The target is spore coat protein from Desulfuribacillus.

Target sequence: MSNMSPMKQMTLSEKDLMYINDELNTELLMVKRYHEAAQQVTDQELQHAFRQACDMHQRHYQTILSHLQGMSQGQMQ

Starting antibody Fv, numbered sequentially along each chain: VH: QVQLVQSGAEVKKPGSSVKVSCKASGYTFKLYNIHWVRQAPGQGLEWIGYISPVFDFSEYNQNFKDKATITADESTNTAYMELSSLRSEDTAFYFCARSFNVVDYWGQGTTVTVSS VL: DIQLTQSPSSLSASVGDRVTMSCKSSQSLLDSDTQKHGLAWYQQKPGKAPKLLIYWASNLHSGVPSRFSGSGSGTDFTLTISSLQPEDIATYYCHQMFSGGTFGGGTKLEIK

All structures and outcomes described here are computed predictions, and none has been checked by experiment.

## Variant 1: VL 33

VL D33Y, in CDR-L1, is superior by the score and becomes the working design. The aspartate hydrogen-bonds to target H60 and rests against it. Tyrosine gives up the bond but touches both H60 and T63, so a broad ring may suit this helical surface better than a short, charged group. Elsewhere, VH N101 gains a backbone hydrogen bond to target Q62, while VL F98 loses one to target R59.

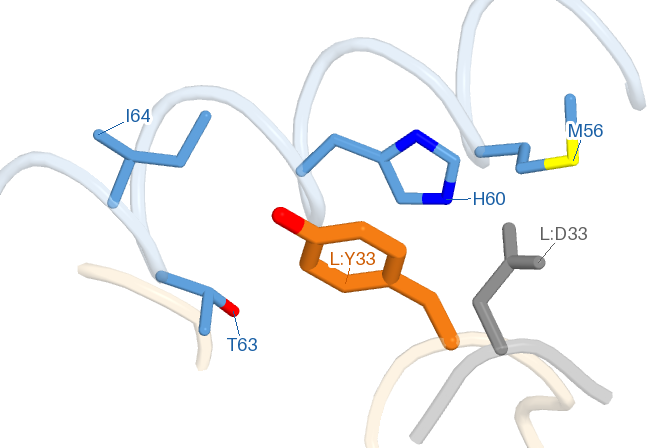
VL D33Y, with the old side chain in gray, the new one in orange, and target M56, H60, T63 and I64 in blue. In every panel, a dashed line is a polar contact in that particular model; the text counts only contacts that most of the models share.

## Variant 2: VL 37

With VL H37N, the score is essentially unchanged, and the substitution is not kept. Neither histidine nor asparagine makes a lasting contact with the target from this CDR-L1 position. A residue can belong to a binding loop without belonging to the interface.

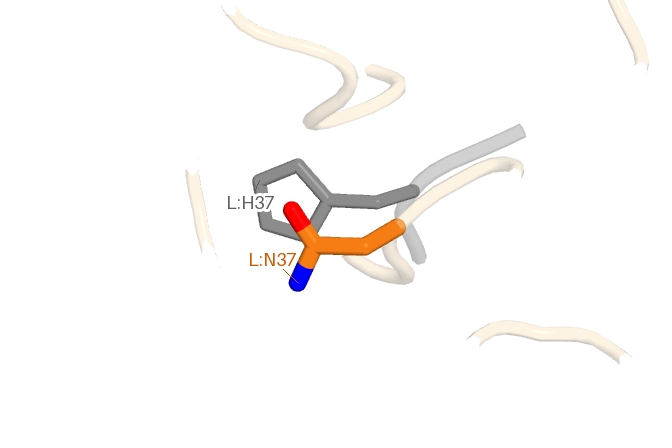
VL H37N, with no target residue near enough to be drawn.

## Variant 3: VH 57 and VL 98

VH F57V with VL F98Y is superior by the score, and both substitutions are carried forward. In CDR-H2, VH F57 touches target V31, H35 and C54, whereas the smaller valine reaches only H35. In CDR-L3, tyrosine preserves the phenylalanine's packing against target R59, and the backbone hydrogen bond to that arginine returns.

The binder also shifts on the target. VH Y50 gains a hydrogen bond to target D55 and packing against Q58, while VH V54 leaves target Y61 and VL Y33 leaves target T63. The benefit may come from this reseating, but neither substitution can be credited alone.

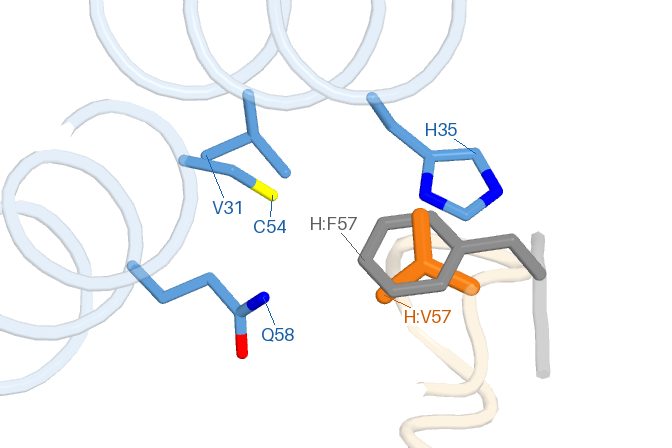
VH F57V beside target V31, H35, C54 and Q58.

## Variant 4: VL 31 and 98

VL D31S/Y98I is far inferior by the score and is discarded. In the working design, both residues lie against target R59, and VL D31 forms a salt bridge with it. The variant cannot be placed reliably on the target, so its new contacts are unknown. Removing a charge and a ring together may leave the arginine poorly supported.

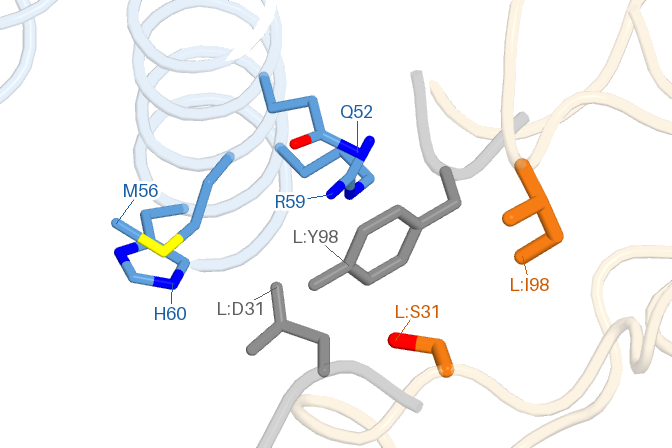
VL D31S/Y98I near target Q52, M56, R59 and H60.

## Variant 5: VH 57 and VL 98

Combining VH V57F with VL Y98V gives a design that is inferior by the score, so neither is kept. The restored phenylalanine regains target V31 and C54. Valine at VL 98 retains the backbone hydrogen bond to target R59 but no longer packs against it, and VL S99 loses its hydrogen bond to target D55. The recovered hydrophobic contacts apparently do not make up for the other changes.

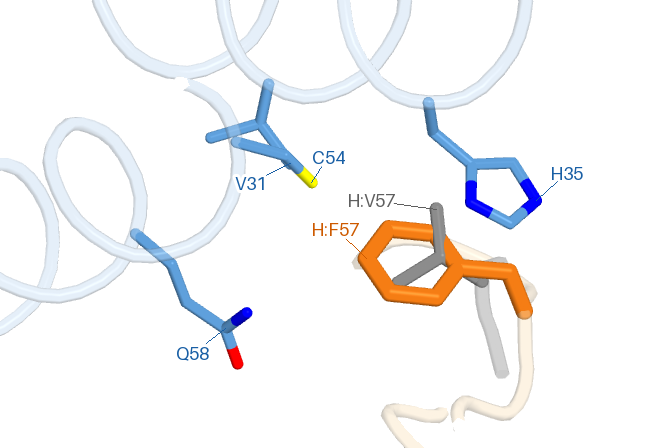
VH V57F with target V31, H35, C54 and Q58.

## Variant 6: VH 100 and VL 34

VH F100W with VL T34N is inferior by the score, and the working design stands. VH F100, in CDR-H3, lies along target Q62, L65 and S66. Tryptophan adds hydrogen bonds to target S66 and the Q62 backbone, but VH L31 loses target L65, and VH N101 loses its hold on target R59. Meanwhile, asparagine at VL 34 only grazes target T63, where threonine sits snugly. The larger ring may unsettle its neighbors, though the VL substitution could also be responsible.

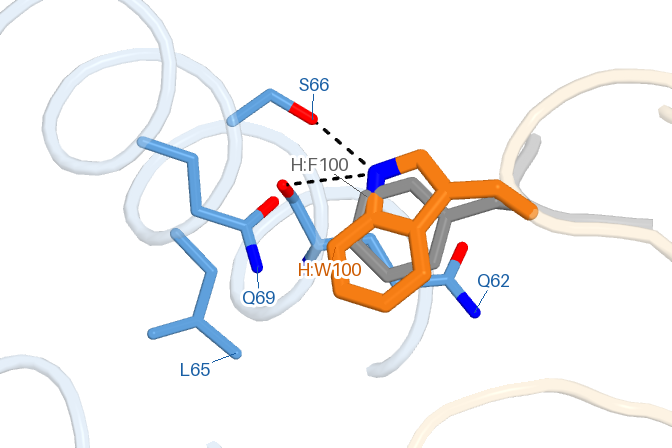
VH F100W alongside target Q62, L65, S66 and Q69.

## Variant 7: VH 31 and 59, VL 99

VH L31Y/E59M plus VL S99K proves inferior by the score and is dropped. VH L31 rests on target L65, whereas tyrosine merely brushes Q62. Methionine at VH 59 removes a negative charge near target D55, which should help in principle. However, lysine at VL 99 gives up serine's hydrogen bond to target D55 and its close fit against Q52. Placing opposite charges nearby does not guarantee a salt bridge. The whole binder moves as well, which further obscures the cause.

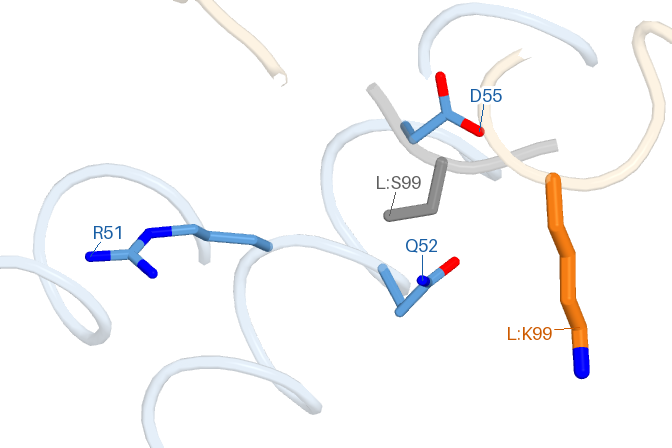
VL S99K near target R51, Q52 and D55.

## Variant 8: VH 57, VL 31 and 33

VH V57F with VL D31N/Y33D is far inferior by the score and is not adopted. The substitutions enlarge the side chain beside target H35, remove the charge paired with R59, and take away the ring on H60. No dependable bound arrangement emerges, so contacts cannot show which change matters most.

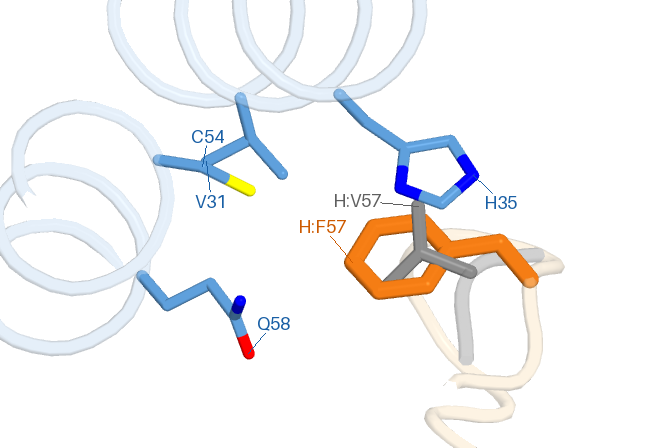
VH V57F and target residues V31, H35, C54 and Q58.

## Variant 9: VH 55

On its own, VH F55W is inferior by the score, so phenylalanine stays. This CDR-H2 residue covers a largely hydrophobic patch formed by target L28, V31, Q58 and Y61, and makes a backbone hydrogen bond to K32. Tryptophan keeps all of this and also leans on K32. The contacts do not explain the decline, although the bulkier ring may fit less comfortably.

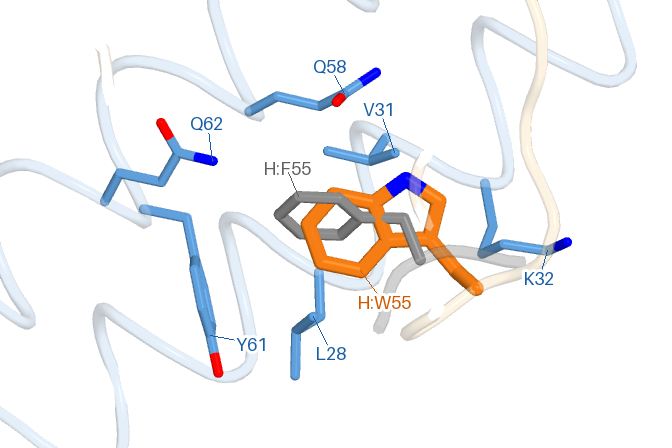
VH F55W among target L28, V31, K32, Q58, Y61 and Q62.

## Variant 10: VL 99

VL S99D is about level with the working design by the score and is not retained. Serine hydrogen-bonds to target D55. Aspartate instead forms a salt bridge with target R51 and a hydrogen bond to H48, but brings its negative charge close to D55. VL Y98 also loses its backbone bond to target R59. The gains and costs plausibly cancel on this surface of mixed charge.

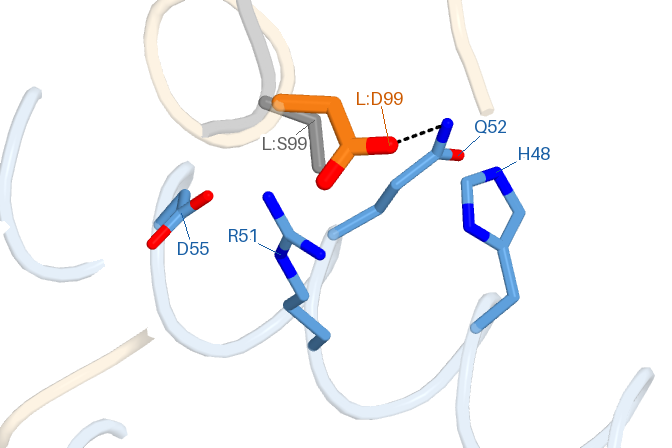
VL S99D beside target H48, R51, Q52 and D55.

## Variant 11: VH 32, 52 and 55

VH Y32H/S52F/F55M is far superior by the score, and all three substitutions enter the working design. Serine at VH 52 scarcely reaches target Q58, but phenylalanine spreads over L28, V31, Q58 and Y61, the patch previously covered by VH F55. The flexible methionine at VH 55 fits alongside, against target L28, V31 and K32, and preserves the backbone hydrogen bond to K32.

In CDR-H1, histidine at VH 32 makes only glancing contact with target Q62, where tyrosine has no lasting contact. VH L31 moves from target L65 to Y61, and both its backbone and VH N33 gain hydrogen bonds to target Q62. Fuller coverage of the hydrophobic patch is a likely explanation, although the three contributions are not separated.

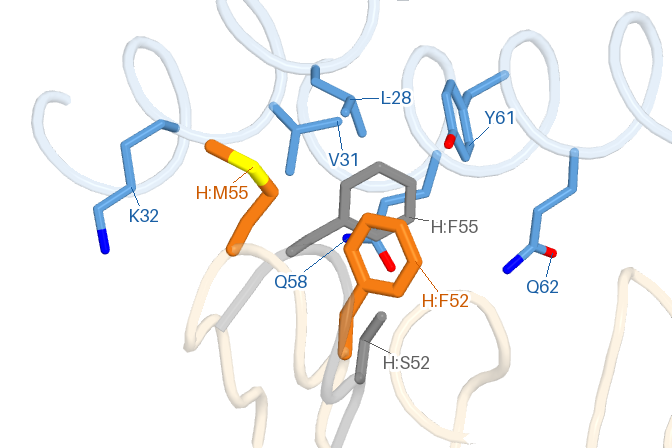
VH S52F/F55M with target L28, V31, K32, Q58, Y61 and Q62.

## Variant 12: VL 99 and 100

The pair VL S99D/G100L is far inferior by the score and is rejected. Aspartate again replaces a hydrogen bond to target D55 with a nearby like charge. Leucine keeps glycine's backbone bond to D55 but presses a nonpolar side chain against that acidic residue. VL Q27 loses its bond to target Q52, and VH L31 loses target Y61 and Q62. Since VL S99D alone is neutral in an earlier background, suspicion falls on the leucine or the combination. The loop may need glycine's small size or flexibility.

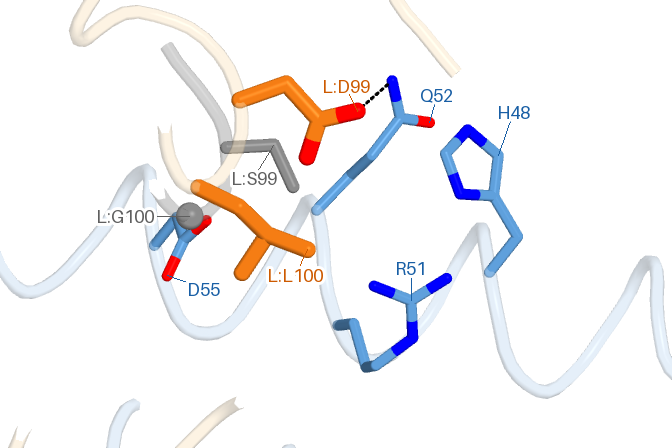
VL S99D/G100L near target H48, R51, Q52 and D55.

## Variant 13: VH 28

VH T28N makes no appreciable difference to the score, and threonine remains. Neither side chain engages the target steadily from this CDR-H1 position, which probably explains the tolerance. A new contact between VH E59 and target R51 brings no evident benefit.

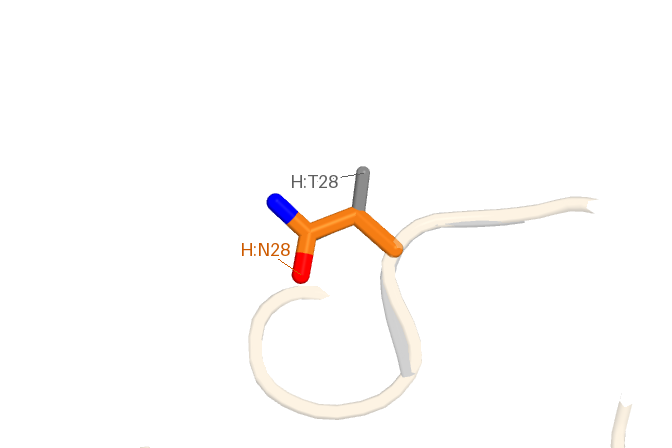
VH T28N, with no target residue within drawing distance.

## Variant 14: VH 58

By the score, VH S58A is on a par with the working design, which stays as it is. Serine and alanine both just skim target H35 from CDR-H2, so the hydroxyl group appears to contribute little.

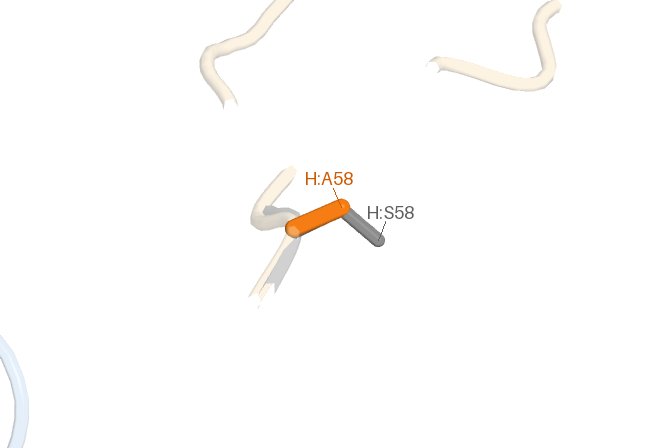
VH S58A, with no target residue close enough to appear.

## Variant 15: VL 31

VL D31N leaves the score about the same and is not carried forward. Aspartate forms a salt bridge with target R59 and a hydrogen bond to H60, whereas asparagine gives up both and settles against M56. VH N33 and VH N101 gain hydrogen bonds to target R59, which may compensate. The salt bridge therefore looks dispensable in this background, a reason not to blame variants 4 and 8 on its loss alone.

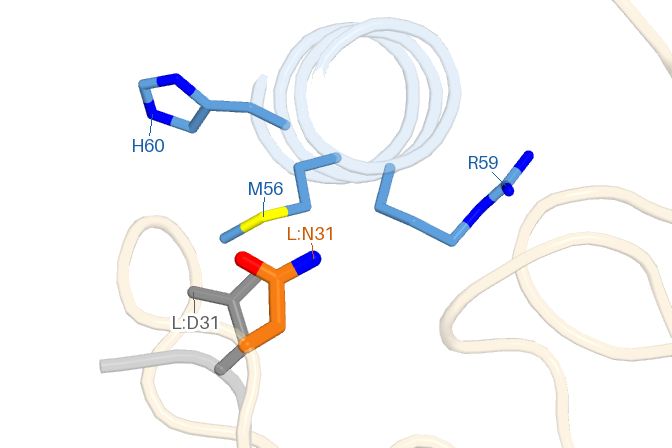
VL D31N next to target M56, R59 and H60.

## Variant 16: VH 52 and VL 98

VH F52L with VL Y98I is far inferior by the score, and both are discarded. Leucine at VH 52 holds only target Y61, losing the ring's contacts with L28, V31 and Q58, and VH M55 also slips off target V31. Isoleucine at VL 98 keeps the backbone bond to target R59 and adds packing there. The contacts point to the uncovered hydrophobic patch, but VL Y98I also occurs in variant 4 and may share responsibility.

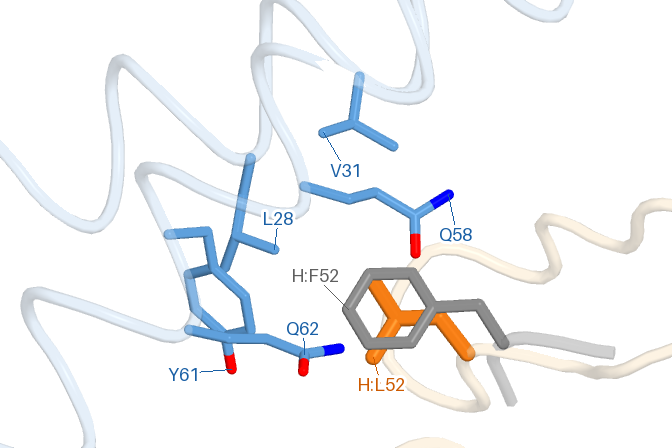
VH F52L facing target L28, V31, Q58, Y61 and Q62.

## Variant 17: VH 52, 55 and 101

With VH F52S/M55F/N101G, the design is far inferior by the score and is set aside. The first two substitutions restore the earlier CDR-H2 arrangement, with one ring at VH 55 covering the patch, and the CDR-H1 hydrogen bonds to target Q62 disappear. Glycine at VH 101 retains a backbone bond to target Q62 but loses asparagine's bonds to T63 and the R59 backbone. Both the thinner packing and the missing polar contacts probably matter.

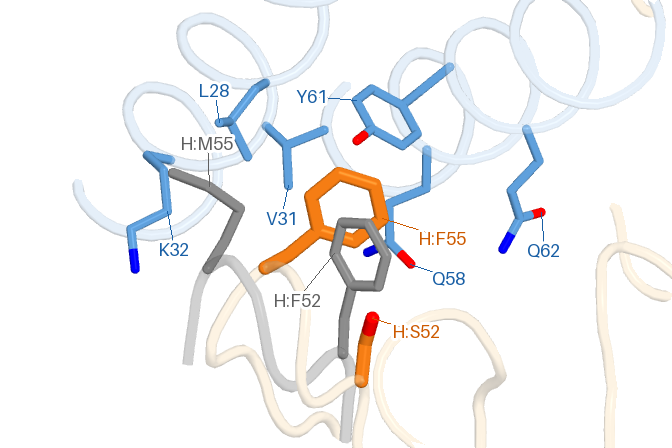
VH F52S/M55F beside target L28, V31, K32, Q58, Y61 and Q62.

## The final design and what the target wants

The best design overall is variant 11, which is far superior to the start by the score and has a confidently predicted interface. It carries VH Y32H/S52F/F55M/F57V and VL D33Y/F98Y.

Final sequence: VH: QVQLVQSGAEVKKPGSSVKVSCKASGYTFKLHNIHWVRQAPGQGLEWIGYIFPVMDVSEYNQNFKDKATITADESTNTAYMELSSLRSEDTAFYFCARSFNVVDYWGQGTTVTVSS VL: DIQLTQSPSSLSASVGDRVTMSCKSSQSLLDSYTQKHGLAWYQQKPGKAPKLLIYWASNLHSGVPSRFSGSGSGTDFTLTISSLQPEDIATYYCHQMYSGGTFGGGTKLEIK

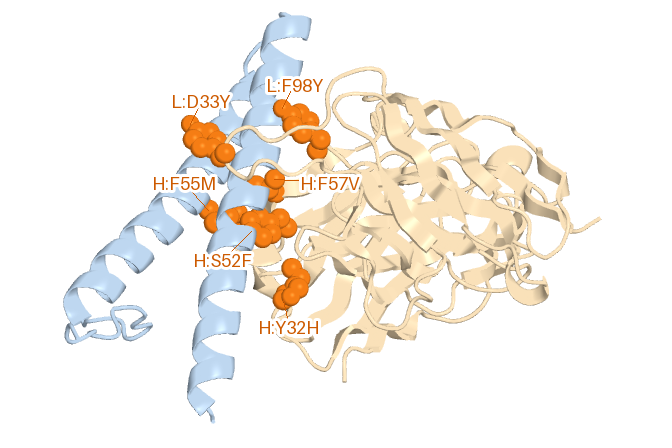
The final complex, with the target in pale blue, the binder in pale orange, and side chains that differ from the start as orange spheres.

The predictions favor thorough coverage of the patch at target L28, V31, Q58 and Y61, best achieved here by phenylalanine at VH 52 with a flexible methionine at VH 55. A small valine at VH 57 suffices beside target H35. Aromatic residues also suit VL 33 against target H60, VH 100 along target Q62, L65 and S66, and apparently VL 98 beside target R59, although aliphatic replacements there appear only in combinations.

Around this packing, the models favor hydrogen bonds from uncharged groups. VH N33, VH Y50 and VH N101 together engage target D55, Q58, R59, Q62 and T63, while the small VL S99 and VL G100 meet target D55. VL 31 accepts aspartate or asparagine in the final background.

The predictions argue against tryptophan at VH 55 and, less directly, against shrinking VH 52, enlarging VH 100, removing the side chain of VH 101, or crowding target D55 with bulk and negative charge together. The substitutions tried at the peripheral positions VH 28, VH 58 and VL 37 offer no predicted gain.